Reshaping a nanobody against a PIN domain nuclease

The nanobody covers a mostly helical surface of a PIN domain nuclease from Bacteroidota, where hydrophobic side chains lie among polar and charged ones. All structures and effects described here come from computation, with none measured in the laboratory.

Target: MGSKILIDTNVAIGYIGNCLSIQSMSKMDNLLDAQYHLSVINKIELLGYPNLEKVEEIKFNLFVNHSIMHQIDNKTIEKTIDIRKKHRIKLPDAILAATCLVNGLDILTLNTKDFKNIKGLKVIQPDSI

Starting nanobody: QVQLVESGGGLVQPGGRLRLSCAASGFISSGSVMQWYRQSPGTERELVAAIWMKTGTTDYGDSVKGRFTISRDNAKTTVYLEMNSLKPEDTATYYCSAITIRAEYWGRGTQVTVSS

Structure prediction before any mutation:
Amino acid sequence: MGSKILIDTNVAIGYIGNCLSIQSMSKMDNLLDAQYHLSVINKIELLGYPNLEKVEEIKFNLFVNHSIMHQIDNKTIEKTIDIRKKHRIKLPDAILAATCLVNGLDILTLNTKDFKNIKGLKVIQPDSI
Amino acid sequence: QVQLVESGGGLVQPGGRLRLSCAASGFISSGSVMQWYRQSPGTERELVAAIWMKTGTTDYGDSVKGRFTISRDNAKTTVYLEMNSLKPEDTATYYCSAITIRAEYWGRGTQVTVSS
Repeated sequence: MGSKILIDTNVAIGYIGNCLSIQSMSKMDNLLDAQYHLSVINKIELLGYPNLEKVEEIKFNLFVNHSIMHQIDNKTIEKTIDIRKKHRIKLPDAILAATCLVNGLDILTLNTKDFKNIKGLKVIQPDSI
Repeated sequence: QVQLVESGGGLVQPGGRLRLSCAASGFISSGSVMQWYRQSPGTERELVAAIWMKTGTTDYGDSVKGRFTISRDNAKTTVYLEMNSLKPEDTATYYCSAITIRAEYWGRGTQVTVSS
């Protein structure tokens, strides 16, 4: 069974940089052997990071290219608007939450408080996989 | 442990050709990029060619376009650099590199000398 998990940018950066806990790194290795999901927002944040060294850019590209990538379609736009009306949430996070809700995905993040009150959204930490 | 071993370097006359090989021992997944770099004394390392092992997508440095070709084998653990129309300016130590999502690996290099 394929993973139904969308990976938040900070988790991706931590994994690629070997900066997560030992337990989280191990669980991420297993998750990424299966399938994982990203939004175009995650791609923009990873590849648009300023002053990336060439090796880091290649690693980020490998991570992005192996993902199931989700665009911001009309359903996602409408869900994002709904979330922003109901929650004090930054626009990128609202788009990630909407992407998850529209596509039946759980969000994997280190900052669970950013998403905890969004109805229907399951929030997972790396250690909890 | 991943180790990268380059071979095929040597002395060749201008206009000649060489084929470099880079064999990976240990595990490298198809989700990697393998590259050739070169360096002459007193200069910075220069990208020669790269190949995305999963897709076969390639990239080349401007100074070698049209003359060098990077390729991979079916097992995706070895890459080759076909070097044609060699010039004295191509004289350098050639290094193989592999990049995975979490790590970077380098070989020890092989010398290519283009001289009459």

Residues are numbered sequentially along each chain, not by an antibody scheme. Every swap is in the nanobody, and each mutant is built on and compared with the template, the best design so far.

1. S32A + E104Q. In CDR1, S32 grazes target L62, while E104 in CDR3 rests on target V55. The predicted effect is positive, and this mutant becomes the template. A32 still grazes L62, and Q104 brushes target V55 and K59. These faint contacts do not explain the gain.

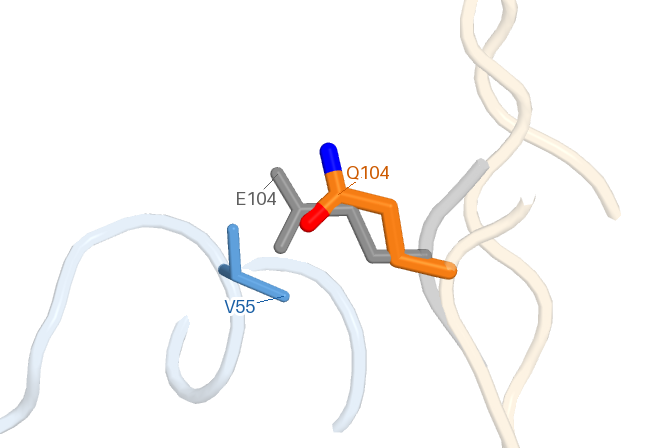
E104Q beside target V55, with the old side chain gray, the new one orange and target residues blue. Here and below, any dashes link polar atoms that lie close in one sampled model; the discussion ignores those that don't recur across predictions.

2. G31A + T100R. G31 in CDR1 just reaches target L62, and T100 in CDR3 skims target K59 and L62. The pair has a negative predicted effect. A31 meets target H66, and R100 remains peripheral. Elsewhere, nanobody K54 and R102 gain contacts, so the contacts offer no clear reason for the setback.

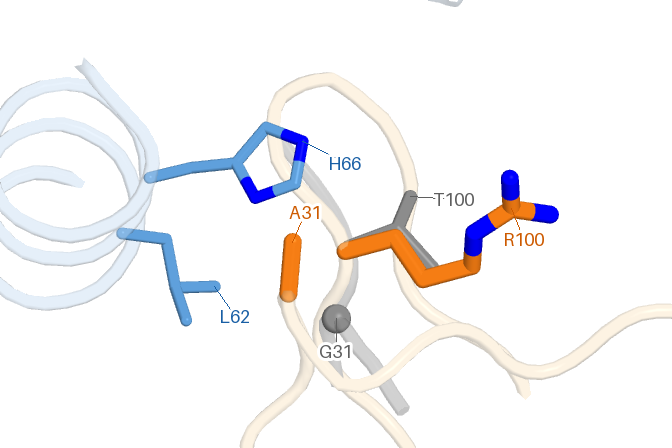
T100R and G31A with target L62 and H66.

3. A32E + I99P. A32 lies at the edge of target L62, and I99 in CDR3 sits against target V55, I58 and K59. Here the predicted effect is strongly negative. P99 trades all three partners for L62. E32 contacts L62 and hydrogen-bonds to target N65 and H66, and nanobody D59 forms a salt bridge with target K54. These additions probably cannot replace the isoleucine's hydrophobic packing, and proline may also distort the loop.

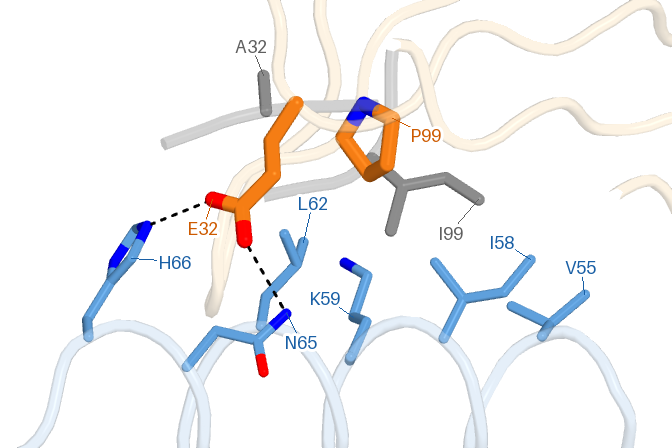
I99P and A32E with target V55, I58, K59, L62, N65 and H66.

4. G31L + I99G. G31 has only its light touch on target L62, whereas I99 spans target V55, I58 and K59. The predicted effect is again strongly negative. The mutant cannot be placed reliably on the target, so its contacts are unknown. Glycine removes the side chain at 99, which may be the cause, though L31 could contribute.

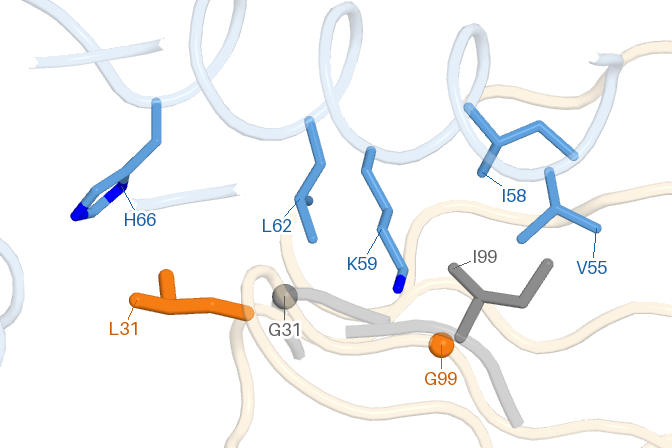
I99G and G31L with target V55, I58, K59, L62 and H66.

5. I28L + G31N. I28 in CDR1 makes no consistent target contact, and G31 skims target L62. With a positive predicted effect, this mutant is the new template. L28 likewise has no regular partner, but N31 hydrogen-bonds to the L62 backbone and lies against L62 and target H66. Nanobody K54, in CDR2, gains a hydrogen bond to H66. The asparagine's amide is the likelier source of the gain, although the swaps are not tested separately.

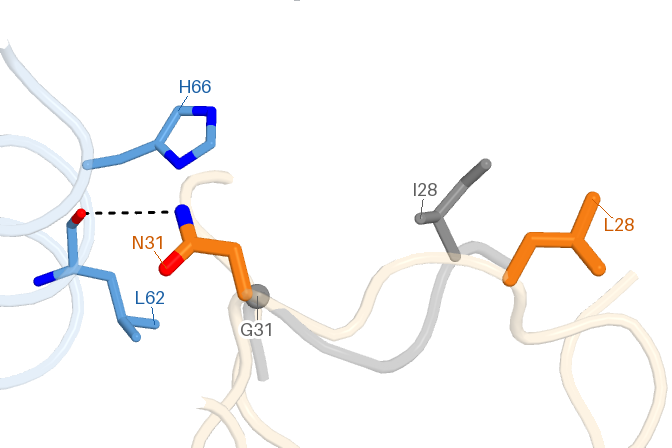
G31N and I28L with target L62 and H66.

6. V33T + Q104S. V33 in CDR1 leans on target I58, and in this template Q104 rests on target V55. The predicted effect proves strongly negative. T33 keeps the I58 contact, while S104 only brushes V55 and target K59. Putting a hydroxyl against a hydrophobic partner and shortening residue 104 could both cost something, but such modest contact changes hardly account for the size of the drop.

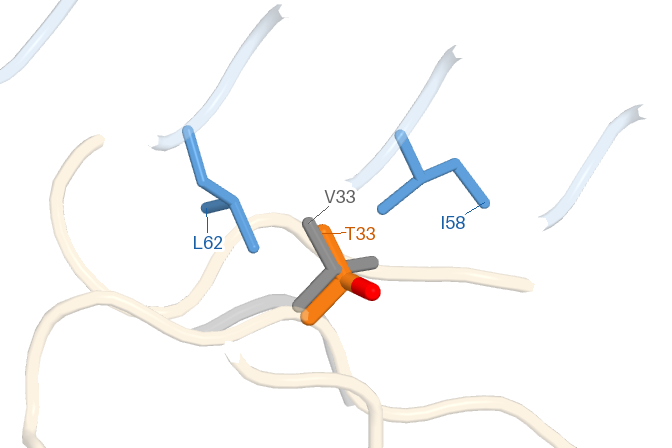
V33T with target I58 and L62.

7. R102E + A103V. R102 in CDR3 lies against target Y15 and M25, hydrogen-bonds to target N18 through both side chain and backbone, and forms a salt bridge with target D29. A103 grazes target K59. Together the swaps have a negative predicted effect. E102 keeps Y15 and gains a backbone hydrogen bond with K59, but loses N18 and M25 and brings its negative charge close to D29. Since V103 stays marginal, the lost contacts and repulsion at 102 are the likely cause.

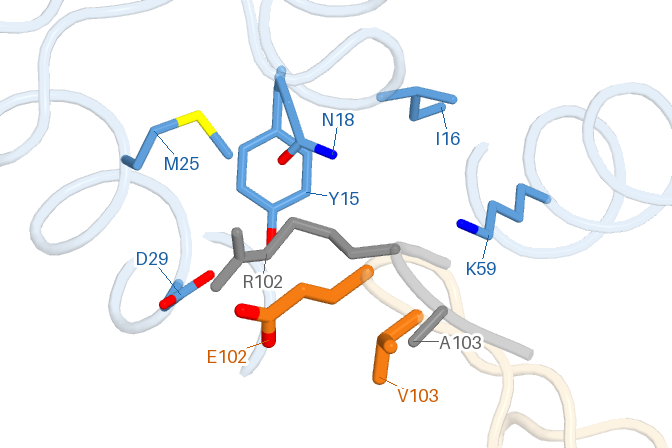
R102E and A103V with target Y15, I16, N18, M25, D29 and K59.

8. N31V + I101T. N31 bonds to the backbone of target L62 and contacts L62 and H66. I101 in CDR3 nestles among target Y15, L62 and F63. The predicted effect is strongly negative, and no dependable binding arrangement emerges. Valine lacks the amide for the hydrogen bond, and threonine is more polar than isoleucine, so either may be responsible.

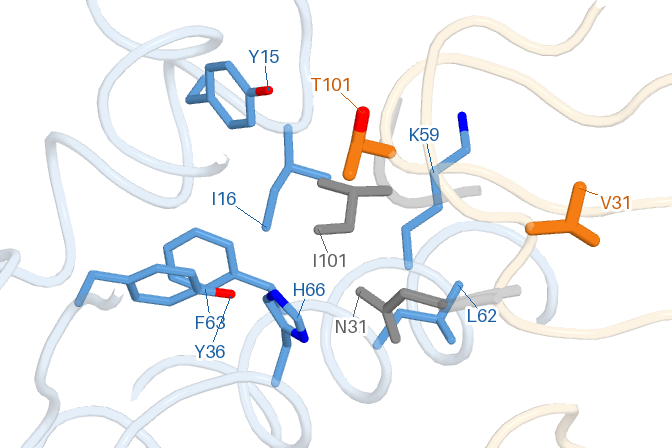
I101T and N31V, laid onto the template's pose, with target Y15, I16, Y36, K59, L62, F63 and H66.

9. N31Y + I101T. The same two residues change, N31 beside target L62 and H66, and I101 among target Y15, L62 and F63. This pairing also has a strongly negative predicted effect. Y31 contacts only H66, T101 loses Y15, and nanobody K54 no longer bonds to H66. Threonine probably suits this hydrophobic patch poorly, but both mutants carrying it also lose N31, so its share is uncertain.

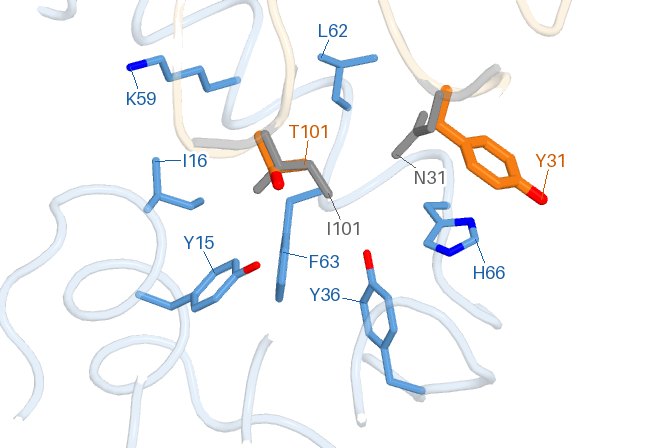
I101T and N31Y with target Y15, I16, Y36, K59, L62, F63 and H66.

10. V33F + T100Q. V33 contacts target I58, and T100 skims target K59 and L62. The predicted effect comes out negative. F33 and Q100 keep the same partners, leaving the result unexplained by contacts. The aromatic ring may be too bulky for the space valine fills.

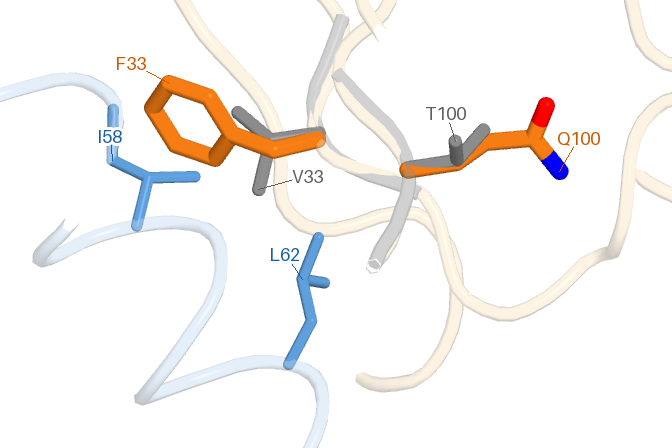
V33F and T100Q with target I58 and L62.

11. A32P + R102K. A32 grazes target L62, while R102 engages target Y15, N18, M25 and D29. For this mutant the predicted effect is negative. K102 retains Y15 and the D29 salt bridge but loses N18 and M25, suggesting that charge alone cannot replace arginine's broad hydrogen-bonding group. P32 drifts out of contact and neighboring N31 loses its hold on target L62 and H66, so proline may also disturb CDR1.

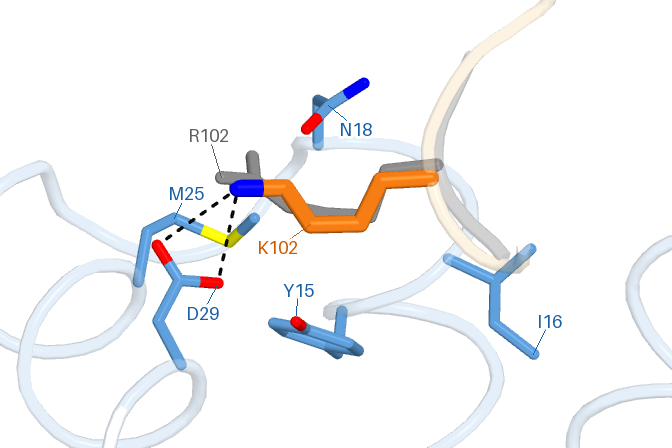
R102K with target Y15, I16, N18, M25 and D29.

12. R102H + Q104D. R102 links target Y15, N18, M25 and D29, and Q104 rests on target V55. The swaps yield a negative predicted effect. H102 lies against D29 and hydrogen-bonds to target Y15, D29 and D33, while D104 exchanges V55 for a salt bridge with target K59. The new bonds apparently fail to offset what is lost, including N18 and M25, which no replacement at 102 retains.

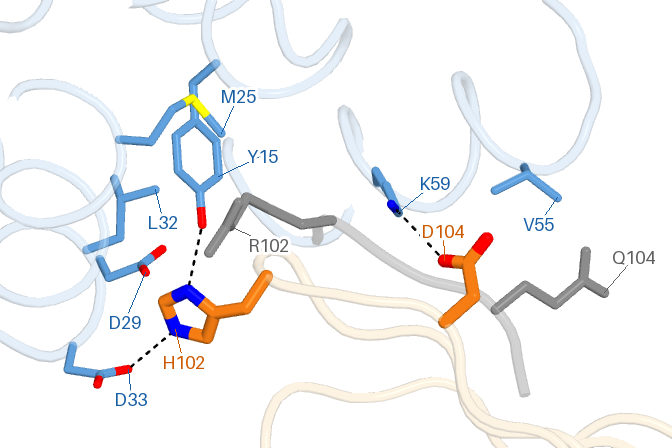
R102H and Q104D with target Y15, M25, D29, L32, D33, V55 and K59.

13. K54R + I101V. Nanobody K54 hydrogen-bonds to target H66, and I101 sits among target Y15, L62 and F63. The predicted effect is neutral, so the template stays. R54 only brushes H66, while V101 keeps all three partners. Valine matches threonine in size, which suggests that hydrophobicity matters more than length at 101. The lysine's hydrogen bond appears dispensable in this pairing.

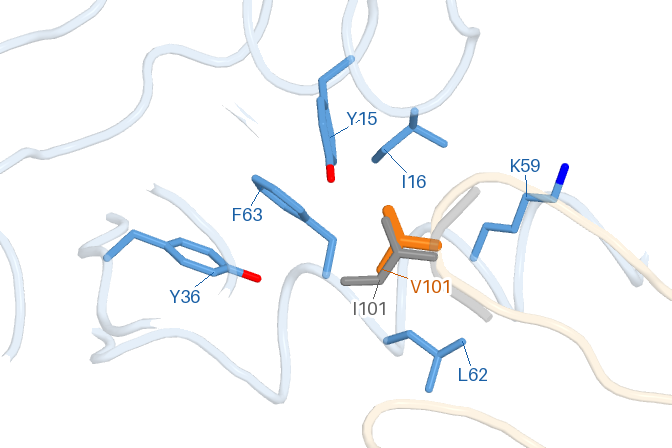
I101V with target Y15, I16, Y36, K59, L62 and F63.

14. A32M + T100V. A32 grazes target L62, and T100 skims target K59 and L62. The predicted effect is negligible, and neither swap is kept. M32 and V100 remain just as peripheral, though nanobody N31 loses its packing against L62. Added hydrophobicity probably achieves little so far out on the rim.

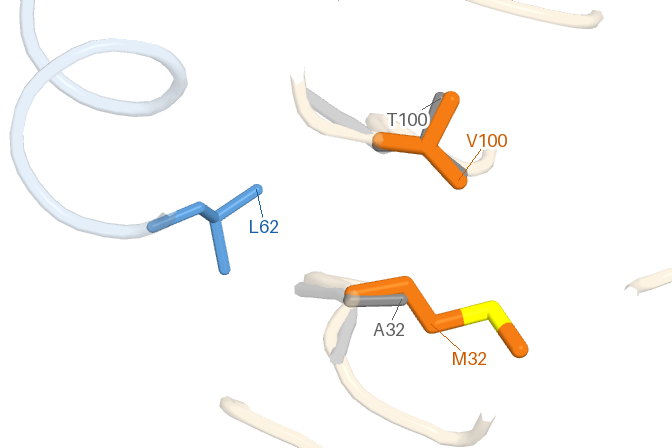
T100V and A32M with target L62.

15. A32S + Q104E. A32 just reaches target L62, and Q104 rests on target V55. Restoring the starting residues has a neutral predicted effect, leaving the template in place. S32 and E104 make the same contacts as the residues they replace. The benefit seen in mutant 1 therefore seems not to persist once L28 and N31 are present.

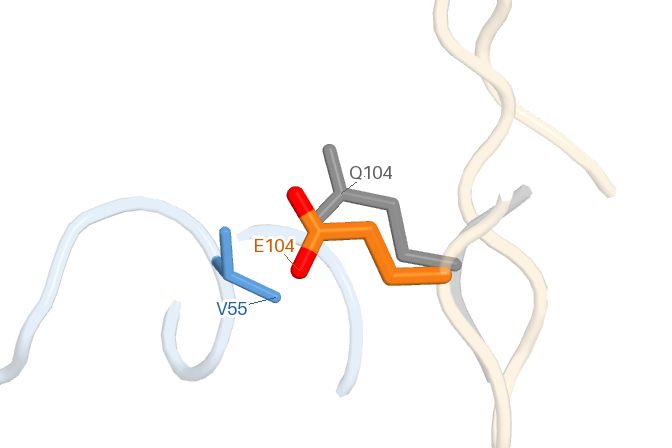
Q104E with target V55.

The best design is mutant 5, carrying I28L + G31N + S32A + E104Q. Its interface is modelled with confidence, and its predicted effect relative to the start is strongly positive.

Final nanobody: QVQLVESGGGLVQPGGRLRLSCAASGFLSSNAVMQWYRQSPGTERELVAAIWMKTGTTDYGDSVKGRFTISRDNAKTTVYLEMNSLKPEDTATYYCSAITIRAQYWGRGTQVTVSS

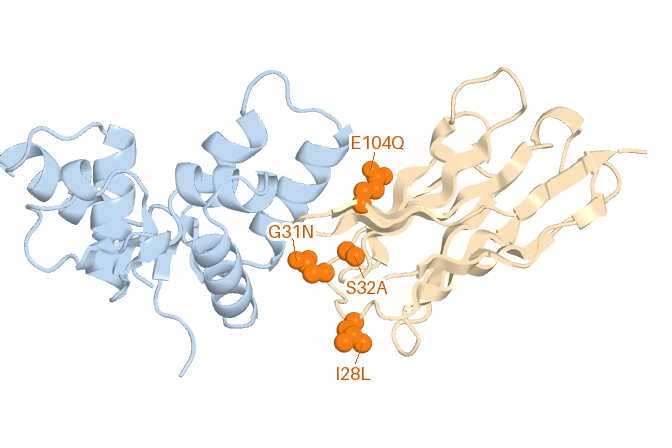
The final complex, with the target pale blue, the nanobody pale orange and side chains that differ from the start as orange spheres.

Against this target, the predictions favor a hydrophobic center with polar anchors on either side. Nanobody I99 covers target V55, I58 and K59, and isoleucine or valine at 101 fits target Y15, L62 and F63. Compact V33 meets target I58, alongside W52, which contacts target I58, N61 and L62 and is never varied. The favored anchors are asparagine at 31, bonding to the target's L62 backbone, and arginine at 102, reaching target Y15, N18, M25 and D29. There is some freedom at nanobody positions 32, 54 and 100, and 104 accepts glutamine or glutamate against target V55.

Since all swaps come in pairs, individual blame is inferred. With that caution, the predictions argue against proline or glycine at 99, threonine at 101, polar or bulky residues at 33, proline at 32, and replacing N31 or R102, particularly with an acid facing target D29.